# Exploring a nanobody interface with a Sporocytophaga protein

The starting design is a nanobody modelled against a largely loop-built surface of a gliding motility-associated C-terminal domain-containing protein from Sporocytophaga sp.

Target sequence: ILTNLEGGLVFKPSNPAPNNVFKITVPNLSNTKLEVLNASGVTVYPESTFLQWDGKDTNGEACANGTYRFNIKVNGTVIYQGQLILKRM

Starting nanobody: QVQLVESGGGLVQPRGSLRLSCAASGFVSSIYFMSWYRQAPGKEREMVSTIMIKRGLTNYSDSVKGRFTISRDNAKNTVYLHMNSLKPEDTAVYYCNAKSKGGGPWGQGTQVTVSS

A model of the two together, with the target as the first chain:
């Protein structure tokens, strides 16, 4: 997969673009979905074809700073799992 | 416990326009996303467009960007797909899908046929 983040997958929502979001590109796959979970395993960003996360939940409320897990899924199957860090100033 | 009903499909000439509707009923407050998918004969169902219901954010497949627009009417619990510049390759059954806390129901589909 490809991402807009370099190094330890840290995104900073208070920064200007492009580092203010976490964005994923999965070449040659059309049915991929992204979901994001907090450190406790609670889903903060339900799976969808939005392959980009701005650090807010589905109501638009800011998620806390810290480590998050993300899953890339195809037809319900996790094909890739990683971690990222949300850091607001 | 969300039900979805699509409407608005039909036969249209190339470069024509059509508006599809997806009316949601039941426990609509639980819906995070609503999406349009399409399936042509012999092909897999593919995502066309998705809208994040509470935030209004939208996403499109590359094949429809610039031609299709998804929108919502929260008072009617309805999502629309405005299709412009239609091509024969847009011919498919179009399905509405909702992603909610407890599941993701589908509508029964509406046929769109673009013929020369």
């Amino acid at each position: 997969i490809l991402t807009n983040l370099e190094g330890g997958l840290v995104f900073k929502p208070s920064n200007p673009a492009p580092n203010n979001v976490f964005k994923i590109t999965v070449p040659n796959l059309s049915n991929t979905k992204l979901e994001v979970l907090n450190a406790s395993g609670v889903t903060v960003y339900p799976e969808s074809t939005f392959l980009q996360w701005d650090g807010k939940d589905t109501n638009g409320e800011a998620c806390a700073n810290g480590t998050y897990r993300f899953n890339i899924k195809v037809n319900g199957t996790v094909i890739y799992q990683g971690q990222l860090i949300l850091k607001r100033m | 416990q969300v039900q979805l009903v699509e409407s608005g499909g039909g036969l249209v000439q190339p470069r024509g326009s059509l508006r599809l509707s997806c009316a949601a009923s039941g426990f609509v407050s639980s819906i995070y996303f609503m999406s349009w998918y399409r399936q042509a004969p012999g092909k897999e169902r593919e995502m066309v467009s998705t809208i994040m219901i509470k935030r209004g954010l939208t996403n499109y497949s590359d094949s429809v960007k610039g031609r299709f627009t998804i929108s919502r009417d929260n008072a009617k619990n309805t999502v629309y797909l405005h299709m412009n510049s239609l091509k024969p390759e847009d011919t498919a059954v179009y399905y509405c899908n909702a992603k909610s806390k407890g599941g993701g129901p589908w509508g029964q589909g509406t046929q769109v046929t673009v013929s020369s």

Numbering is sequential along each chain, with no antibody scheme applied. The binder's Phe33, Thr50, Met52, Leu57 and Asn59 gather around target Phe50, while Thr50 and Asn59 also hydrogen-bond to target Thr49. Binder Arg55 and Lys99 form salt bridges with target Asp54 and Glu47, respectively.

All structures and effects here come from computation, not laboratory measurement. Each step is compared with the incumbent, the best design so far.

## Step 1: Thr50Ile + Leu57Ser

What happens when CDR2 takes Thr50Ile + Leu57Ser?

Prediction: Binding is expected to be much weaker, and no reliable pose emerges. Isoleucine cannot make threonine's hydrogen bond to target Thr49, and serine offers target Phe50 less surface than leucine. Either loss could be responsible.

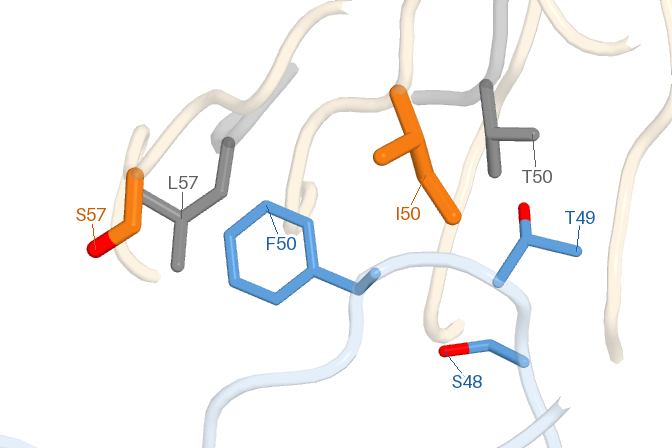
Thr50Ile + Leu57Ser near target Ser48, Thr49 and Phe50, with old side chains gray, new ones orange and target residues blue. These views use one predicted model apiece and draw its polar contacts as dashes; the text counts only contacts that most of the models share.

## Step 2: Tyr32Gln + Gly104Glu

How does Tyr32Gln + Gly104Glu fare in CDR1 and CDR3?

Prediction: The pair ranks higher and becomes the incumbent. Gln32 keeps tyrosine's contacts with target Pro46 and Thr58. Where glycine made no lasting contact, Glu104 forms a salt bridge with target Lys33, although it approaches the negative target Glu47, whose bridge to binder Lys99 disappears. Binder Phe33, Met52 and Arg55 also gain packing. Neither substitution can be credited alone.

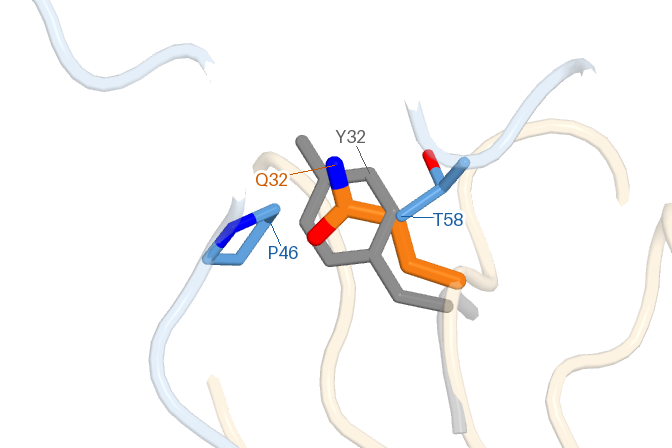
Tyr32Gln beside target Pro46 and Thr58.

## Step 3: Gln32Thr + Lys54Gln

What does Gln32Thr + Lys54Gln do in CDR1 and CDR2?

Prediction: It ranks far lower. Both positions keep their contacts, with position 54 only grazing target Thr58 and Asn59. Binder Lys99 regains its salt bridge, while binder Asn59 loses a hydrogen bond to target Thr49. These shifts do not clearly explain so large a drop.

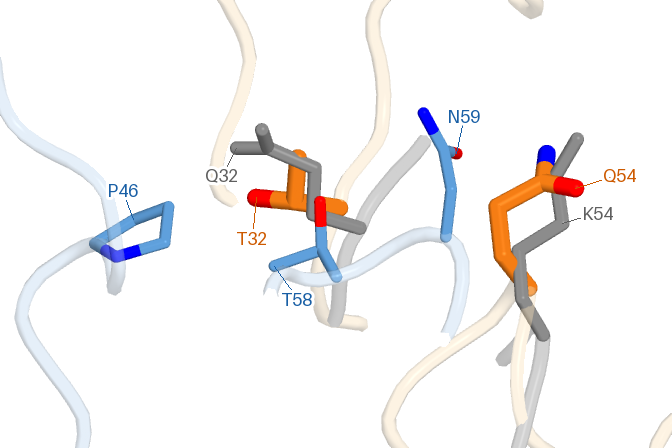
Gln32Thr + Lys54Gln near target Pro46, Thr58 and Asn59.

## Step 4: Ile51Leu

Does swapping isomers with Ile51Leu matter in CDR2?

Prediction: It is predicted to strengthen binding and is carried forward. Both side chains only brush target Phe50, so contacts do not explain the gain. Leucine's different branching may support the loop better.

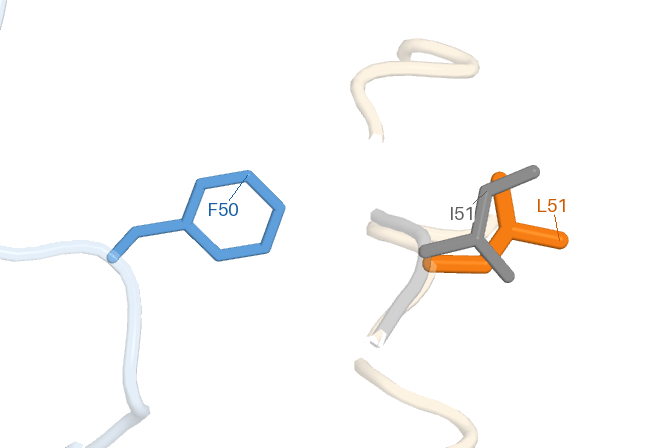
Ile51Leu near target Phe50.

## Step 5: Gln32Glu + Arg55Lys

What follows from Gln32Glu + Arg55Lys in CDR1 and CDR2?

Prediction: Affinity is expected to fall sharply, with no dependable pose. In the incumbent, Gln32 touches target Pro46, while Arg55 pairs with target Asp54 and lies along the adjoining loop. Lysine keeps the charge but lacks arginine's broad guanidinium group. The new acid could also contribute.

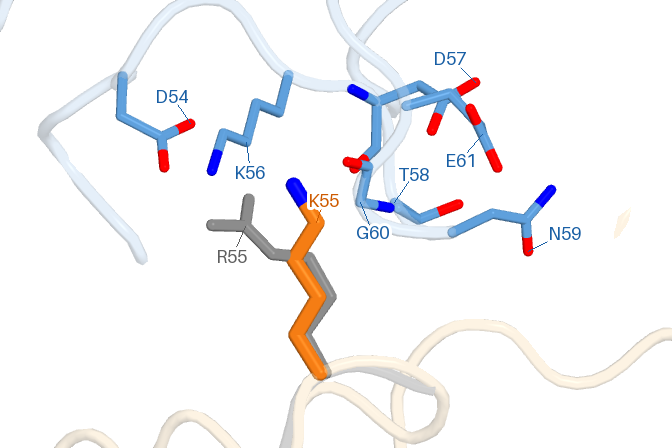
Arg55Lys overlaid on the earlier pose, near target Asp54 and Lys56 through Glu61.

## Step 6: Lys54Asp + Thr58Lys

How does CDR2 respond to Lys54Asp + Thr58Lys?

Prediction: The variant ranks much lower and cannot be placed confidently. Binder Lys54 rests against target Asn59 in the incumbent, and binder Thr58 skims target Phe50. Reversing one charge and adding another may unsettle this loop.

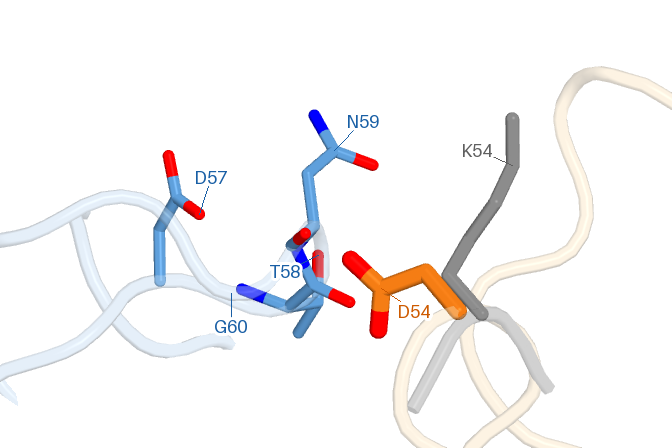
Lys54Asp overlaid on the earlier pose, near target Asp57 through Gly60.

## Step 7: Thr50Phe + Lys54Trp

What if Thr50Phe + Lys54Trp brings aromatic rings into CDR2?

Prediction: Predicted binding is greatly reduced, leaving the pose uncertain. Phenylalanine removes the hydroxyl that bonds to target Thr49, and tryptophan replaces a flexible chain beside target Asn59. Either ring might crowd the interface.

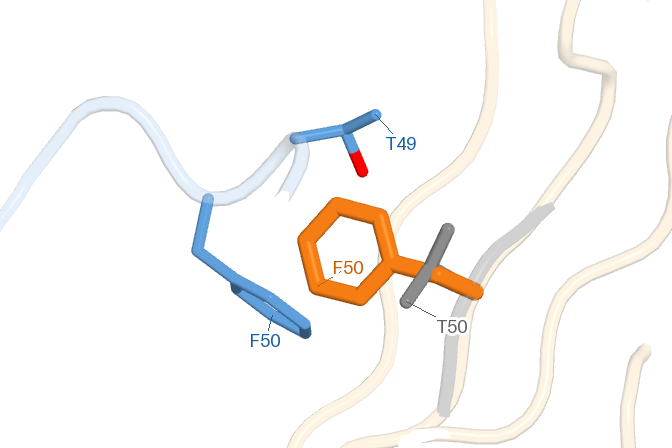
Thr50Phe overlaid on the earlier pose, near target Thr49 and Phe50.

## Step 8: Phe33Arg

How does Phe33Arg play out in CDR1?

Prediction: It ranks far lower, without a credible pose. Phenylalanine sits among target Pro46, Ser48, Phe50 and Thr58. This uncharged patch probably suits a ring better than a partly buried charge.

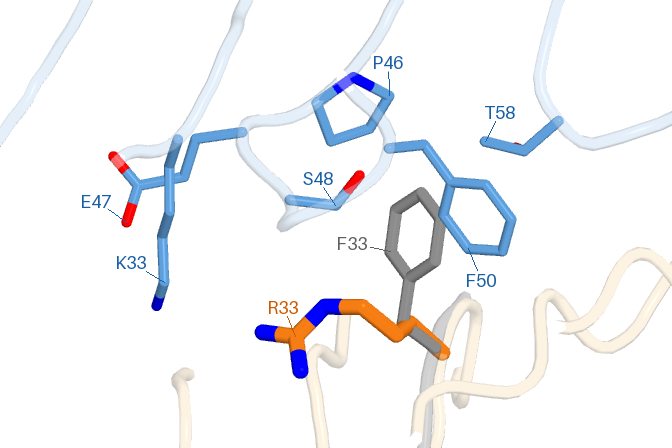
Phe33Arg overlaid on the earlier pose, near target Pro46, Ser48, Phe50 and Thr58.

## Step 9: Lys54Ser

What does Lys54Ser alone do to CDR2?

Prediction: The nanobody is predicted to bind much more weakly, and its placement is unresolved. Serine may be too short to lean on target Asn59 as lysine does, or the missing charge may matter.

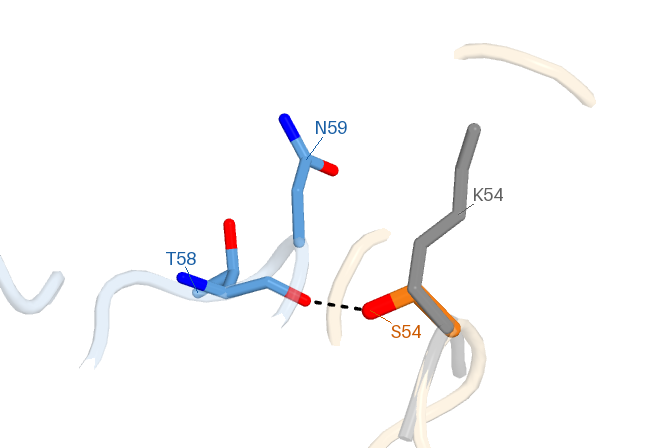
Lys54Ser near target Thr58 and Asn59.

## Step 10: Thr58Gly

What is the effect of Thr58Gly in the binder's CDR2?

Prediction: It ranks much lower. The marginal contact with target Phe50 persists, binder Phe33 gains packing with target Tyr45, and binder Lys54 gains a hydrogen bond to target Asn59. The contacts do not explain the decline, though glycine might loosen the backbone.

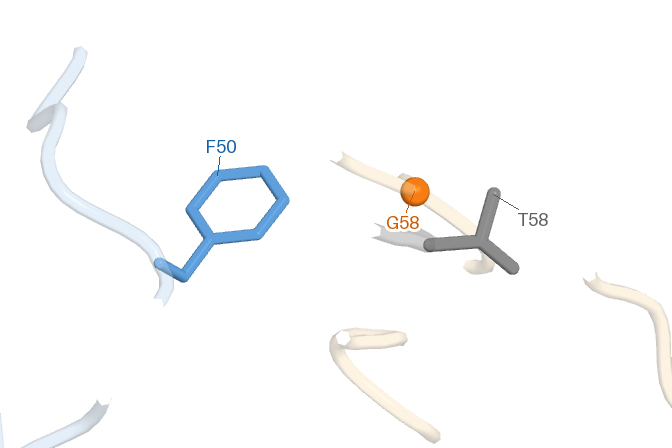
Binder Thr58Gly near target Phe50.

## Step 11: Gln32Leu

Does the hydrophobic substitution Gln32Leu matter in CDR1?

Prediction: Predicted binding is essentially unchanged, so Gln32 stays. Leucine meets target Pro46 as glutamine does, suggesting that this contact needs no amide. Binder Phe33 loses its own contact with that proline.

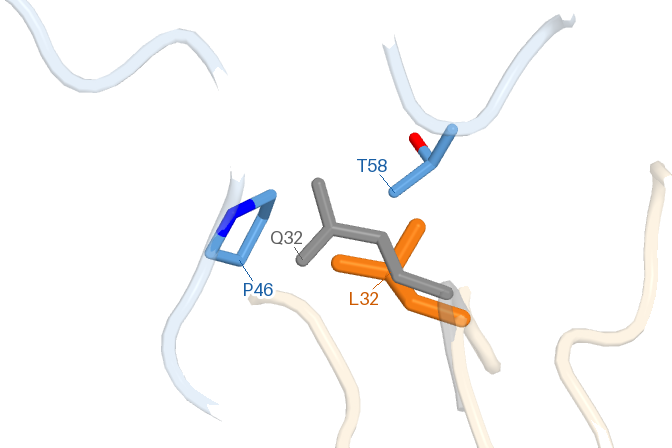
Gln32Leu beside target Pro46 and Thr58.

## Step 12: Gln32His + Phe33Tyr

What comes of Gln32His + Phe33Tyr, side by side in CDR1?

Prediction: The pair is expected to enhance affinity and joins the incumbent. His32 keeps the contact with target Pro46 and adds packing and a hydrogen bond with target Thr58. Tyr33 preserves phenylalanine's packing and hydrogen-bonds to the backbone of target Pro46. Rings with polar groups plausibly suit this patch, although the substitutions arrive together.

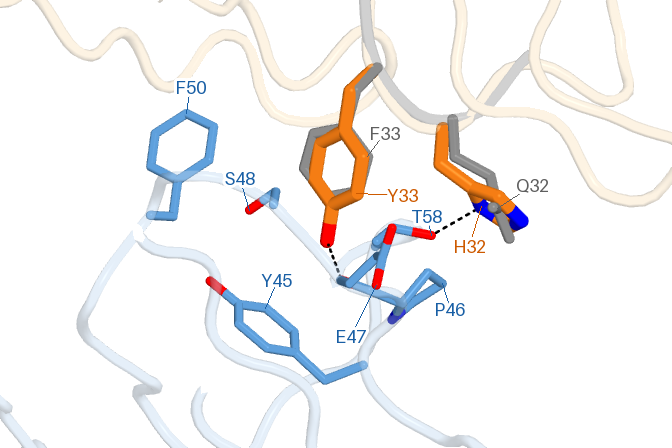
Gln32His + Phe33Tyr near target Pro46, Ser48, Phe50 and Thr58.

## Step 13: His32Tyr

What if His32Tyr restores the starting residue?

Prediction: It ranks about level, and His32 stays. Tyrosine still touches target Pro46 and Thr58 but lacks histidine's hydrogen bond. That bond therefore seems dispensable, hinting that Tyr33 matters more to the preceding gain.

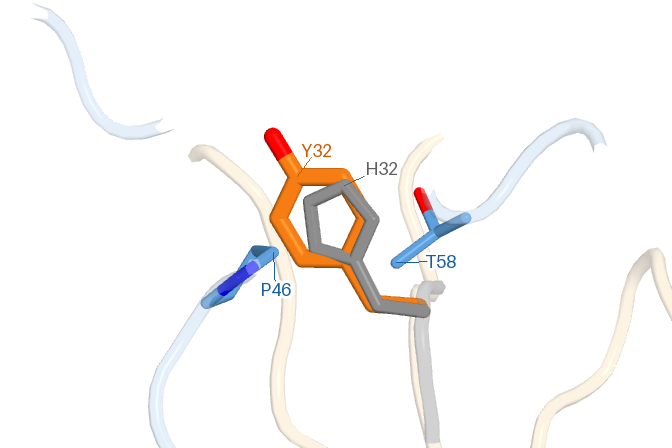
His32Tyr beside target Pro46 and Thr58.

## Step 14: Met52Tyr

How does Met52Tyr fare in CDR2?

Prediction: It is predicted to weaken binding greatly, with no trustworthy pose. Flexible methionine fits among target Tyr45, Phe50 and Thr58, where a rigid ring may lack room.

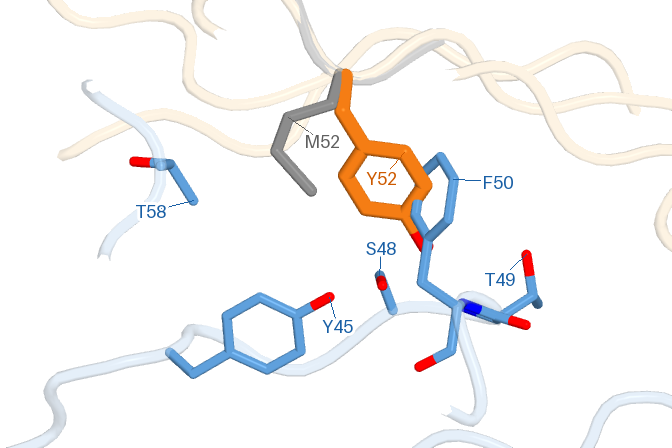
Met52Tyr overlaid on the earlier pose, near target Tyr45, Phe50 and Thr58.

## Step 15: Leu51Gly

What happens to CDR2 with Leu51Gly?

Prediction: The design ranks far lower and has no convincing placement. Leucine hardly reaches target Phe50, so removing its side chain more likely costs internal support than direct contact.

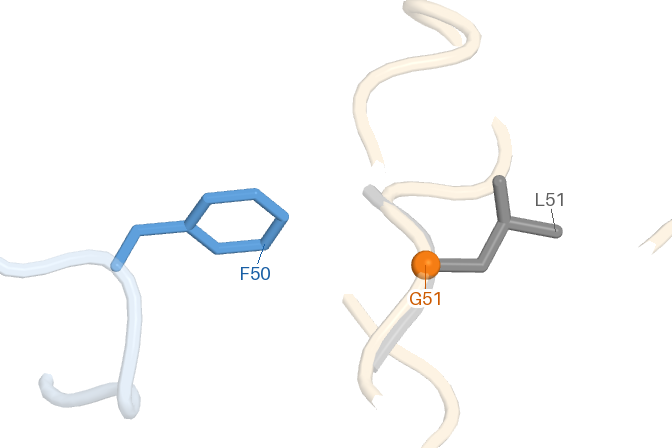
Leu51Gly overlaid on the earlier pose, near target Phe50.

## Step 16: Thr50Pro + Leu57Ile

Where does the CDR2 pair Thr50Pro + Leu57Ile rank?

Prediction: It ranks much lower, with the pose in doubt. Proline cannot reproduce threonine's hydrogen bond to target Thr49 and may distort the backbone. Isoleucine could also fit target Phe50 less well than leucine.

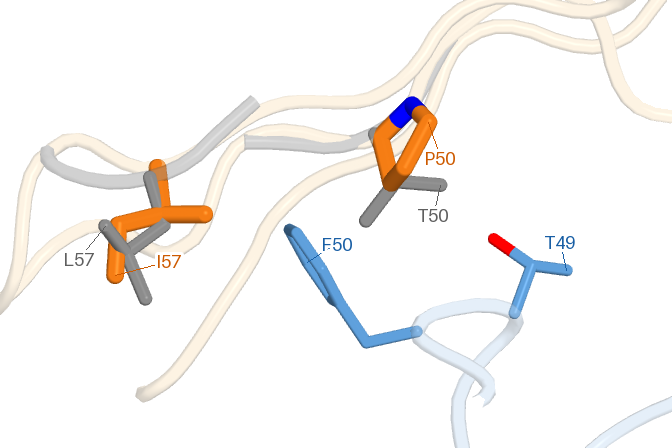
Thr50Pro + Leu57Ile overlaid on the earlier pose, near target Thr49 and Phe50.

## Step 17: Met34Val + Glu104Ser

What does Met34Val + Glu104Ser do in CDR1 and CDR3?

Prediction: Predicted binding is about the same, and the incumbent stays. Neither residue at position 34 consistently meets the target. Ser104 gives up the salt bridge to target Lys33 but also escapes the like charge of target Glu47, so the effects may cancel.

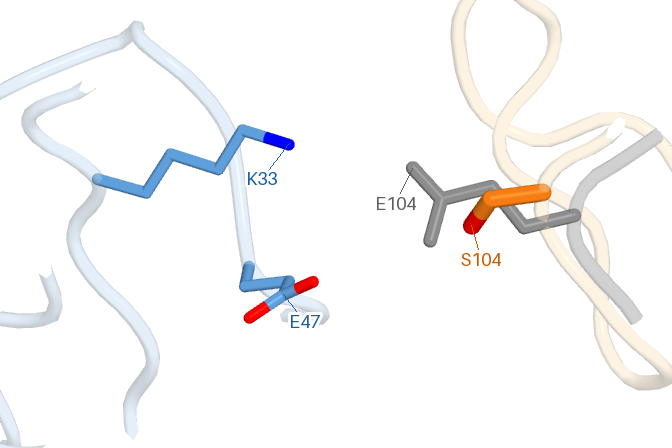
Glu104Ser near target Lys33 and Glu47.

## Step 18: Glu104Asp

Does shortening the CDR3 acid with Glu104Asp matter?

Prediction: It ranks about level, so Glu104 remains. Aspartate loses the bridge to target Lys33 yet stays near target Glu47, while binder Lys99 gains contact with target Pro46. The bridge appears nonessential even when the repulsion persists.

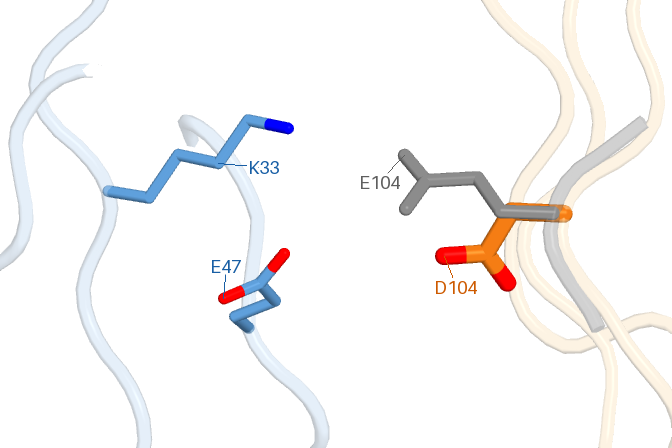
Glu104Asp near target Lys33 and Glu47.

## Step 19: Tyr33Asn

How does CDR1 respond to Tyr33Asn?

Prediction: It is expected to reduce affinity substantially, and no reliable pose is found. Asparagine can hydrogen-bond, but probably cannot replace a ring spanning target Pro46, Ser48, Phe50 and Thr58.

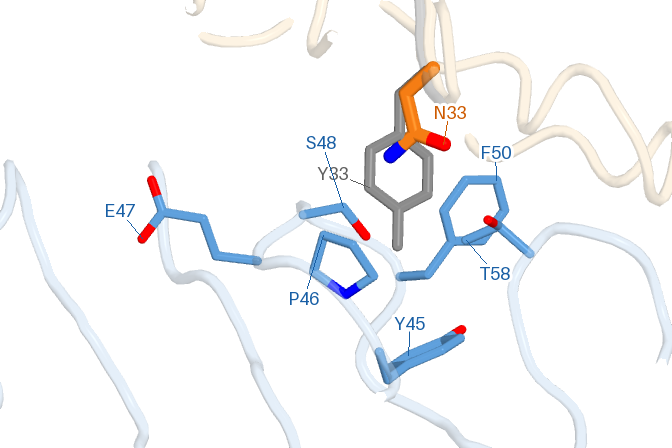
Tyr33Asn overlaid on the earlier pose, near target Pro46, Ser48, Phe50 and Thr58.

## The final design

The best design carries Tyr32His + Phe33Tyr + Ile51Leu + Gly104Glu. It ranks far higher than the start, and its interface is predicted with moderate confidence.

Final nanobody: QVQLVESGGGLVQPRGSLRLSCAASGFVSSIHYMSWYRQAPGKEREMVSTLMIKRGLTNYSDSVKGRFTISRDNAKNTVYLHMNSLKPEDTAVYYCNAKSKGGEPWGQGTQVTVSS

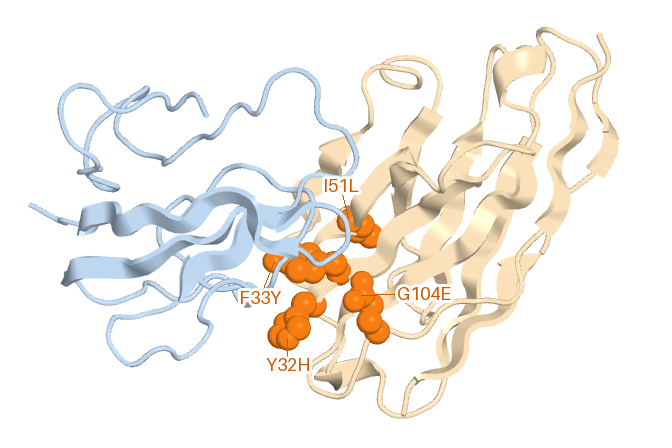
The final complex, with the target pale blue, the binder pale orange and side chains that differ from the start as orange spheres.

## What this target wants

The predictions favor close packing around target Phe50 and Pro46, supported by hydrogen bonds. On the binder, that means an aromatic ring at position 33, with tyrosine in the best design, plus flexible Met52 and hydrophobic Leu57. Binder Thr50 and Asn59 supply polar partners for target Thr49.

Along the target loop from Asp54 to Gly60, the predictions favor the binder's long, positive Lys54 and Arg55. Binder Leu51 and Thr58 also seem important despite little contact. Evidence for binder positions 50, 55 and 57 comes only from paired substitutions, and binder Asn59 is untested.

Binder positions 32 and 104 appear more forgiving. The changes to avoid, on these predictions, are losing the ring at 33, adding one at 52, shortening or neutralizing Lys54, and placing glycine at 51 or 58.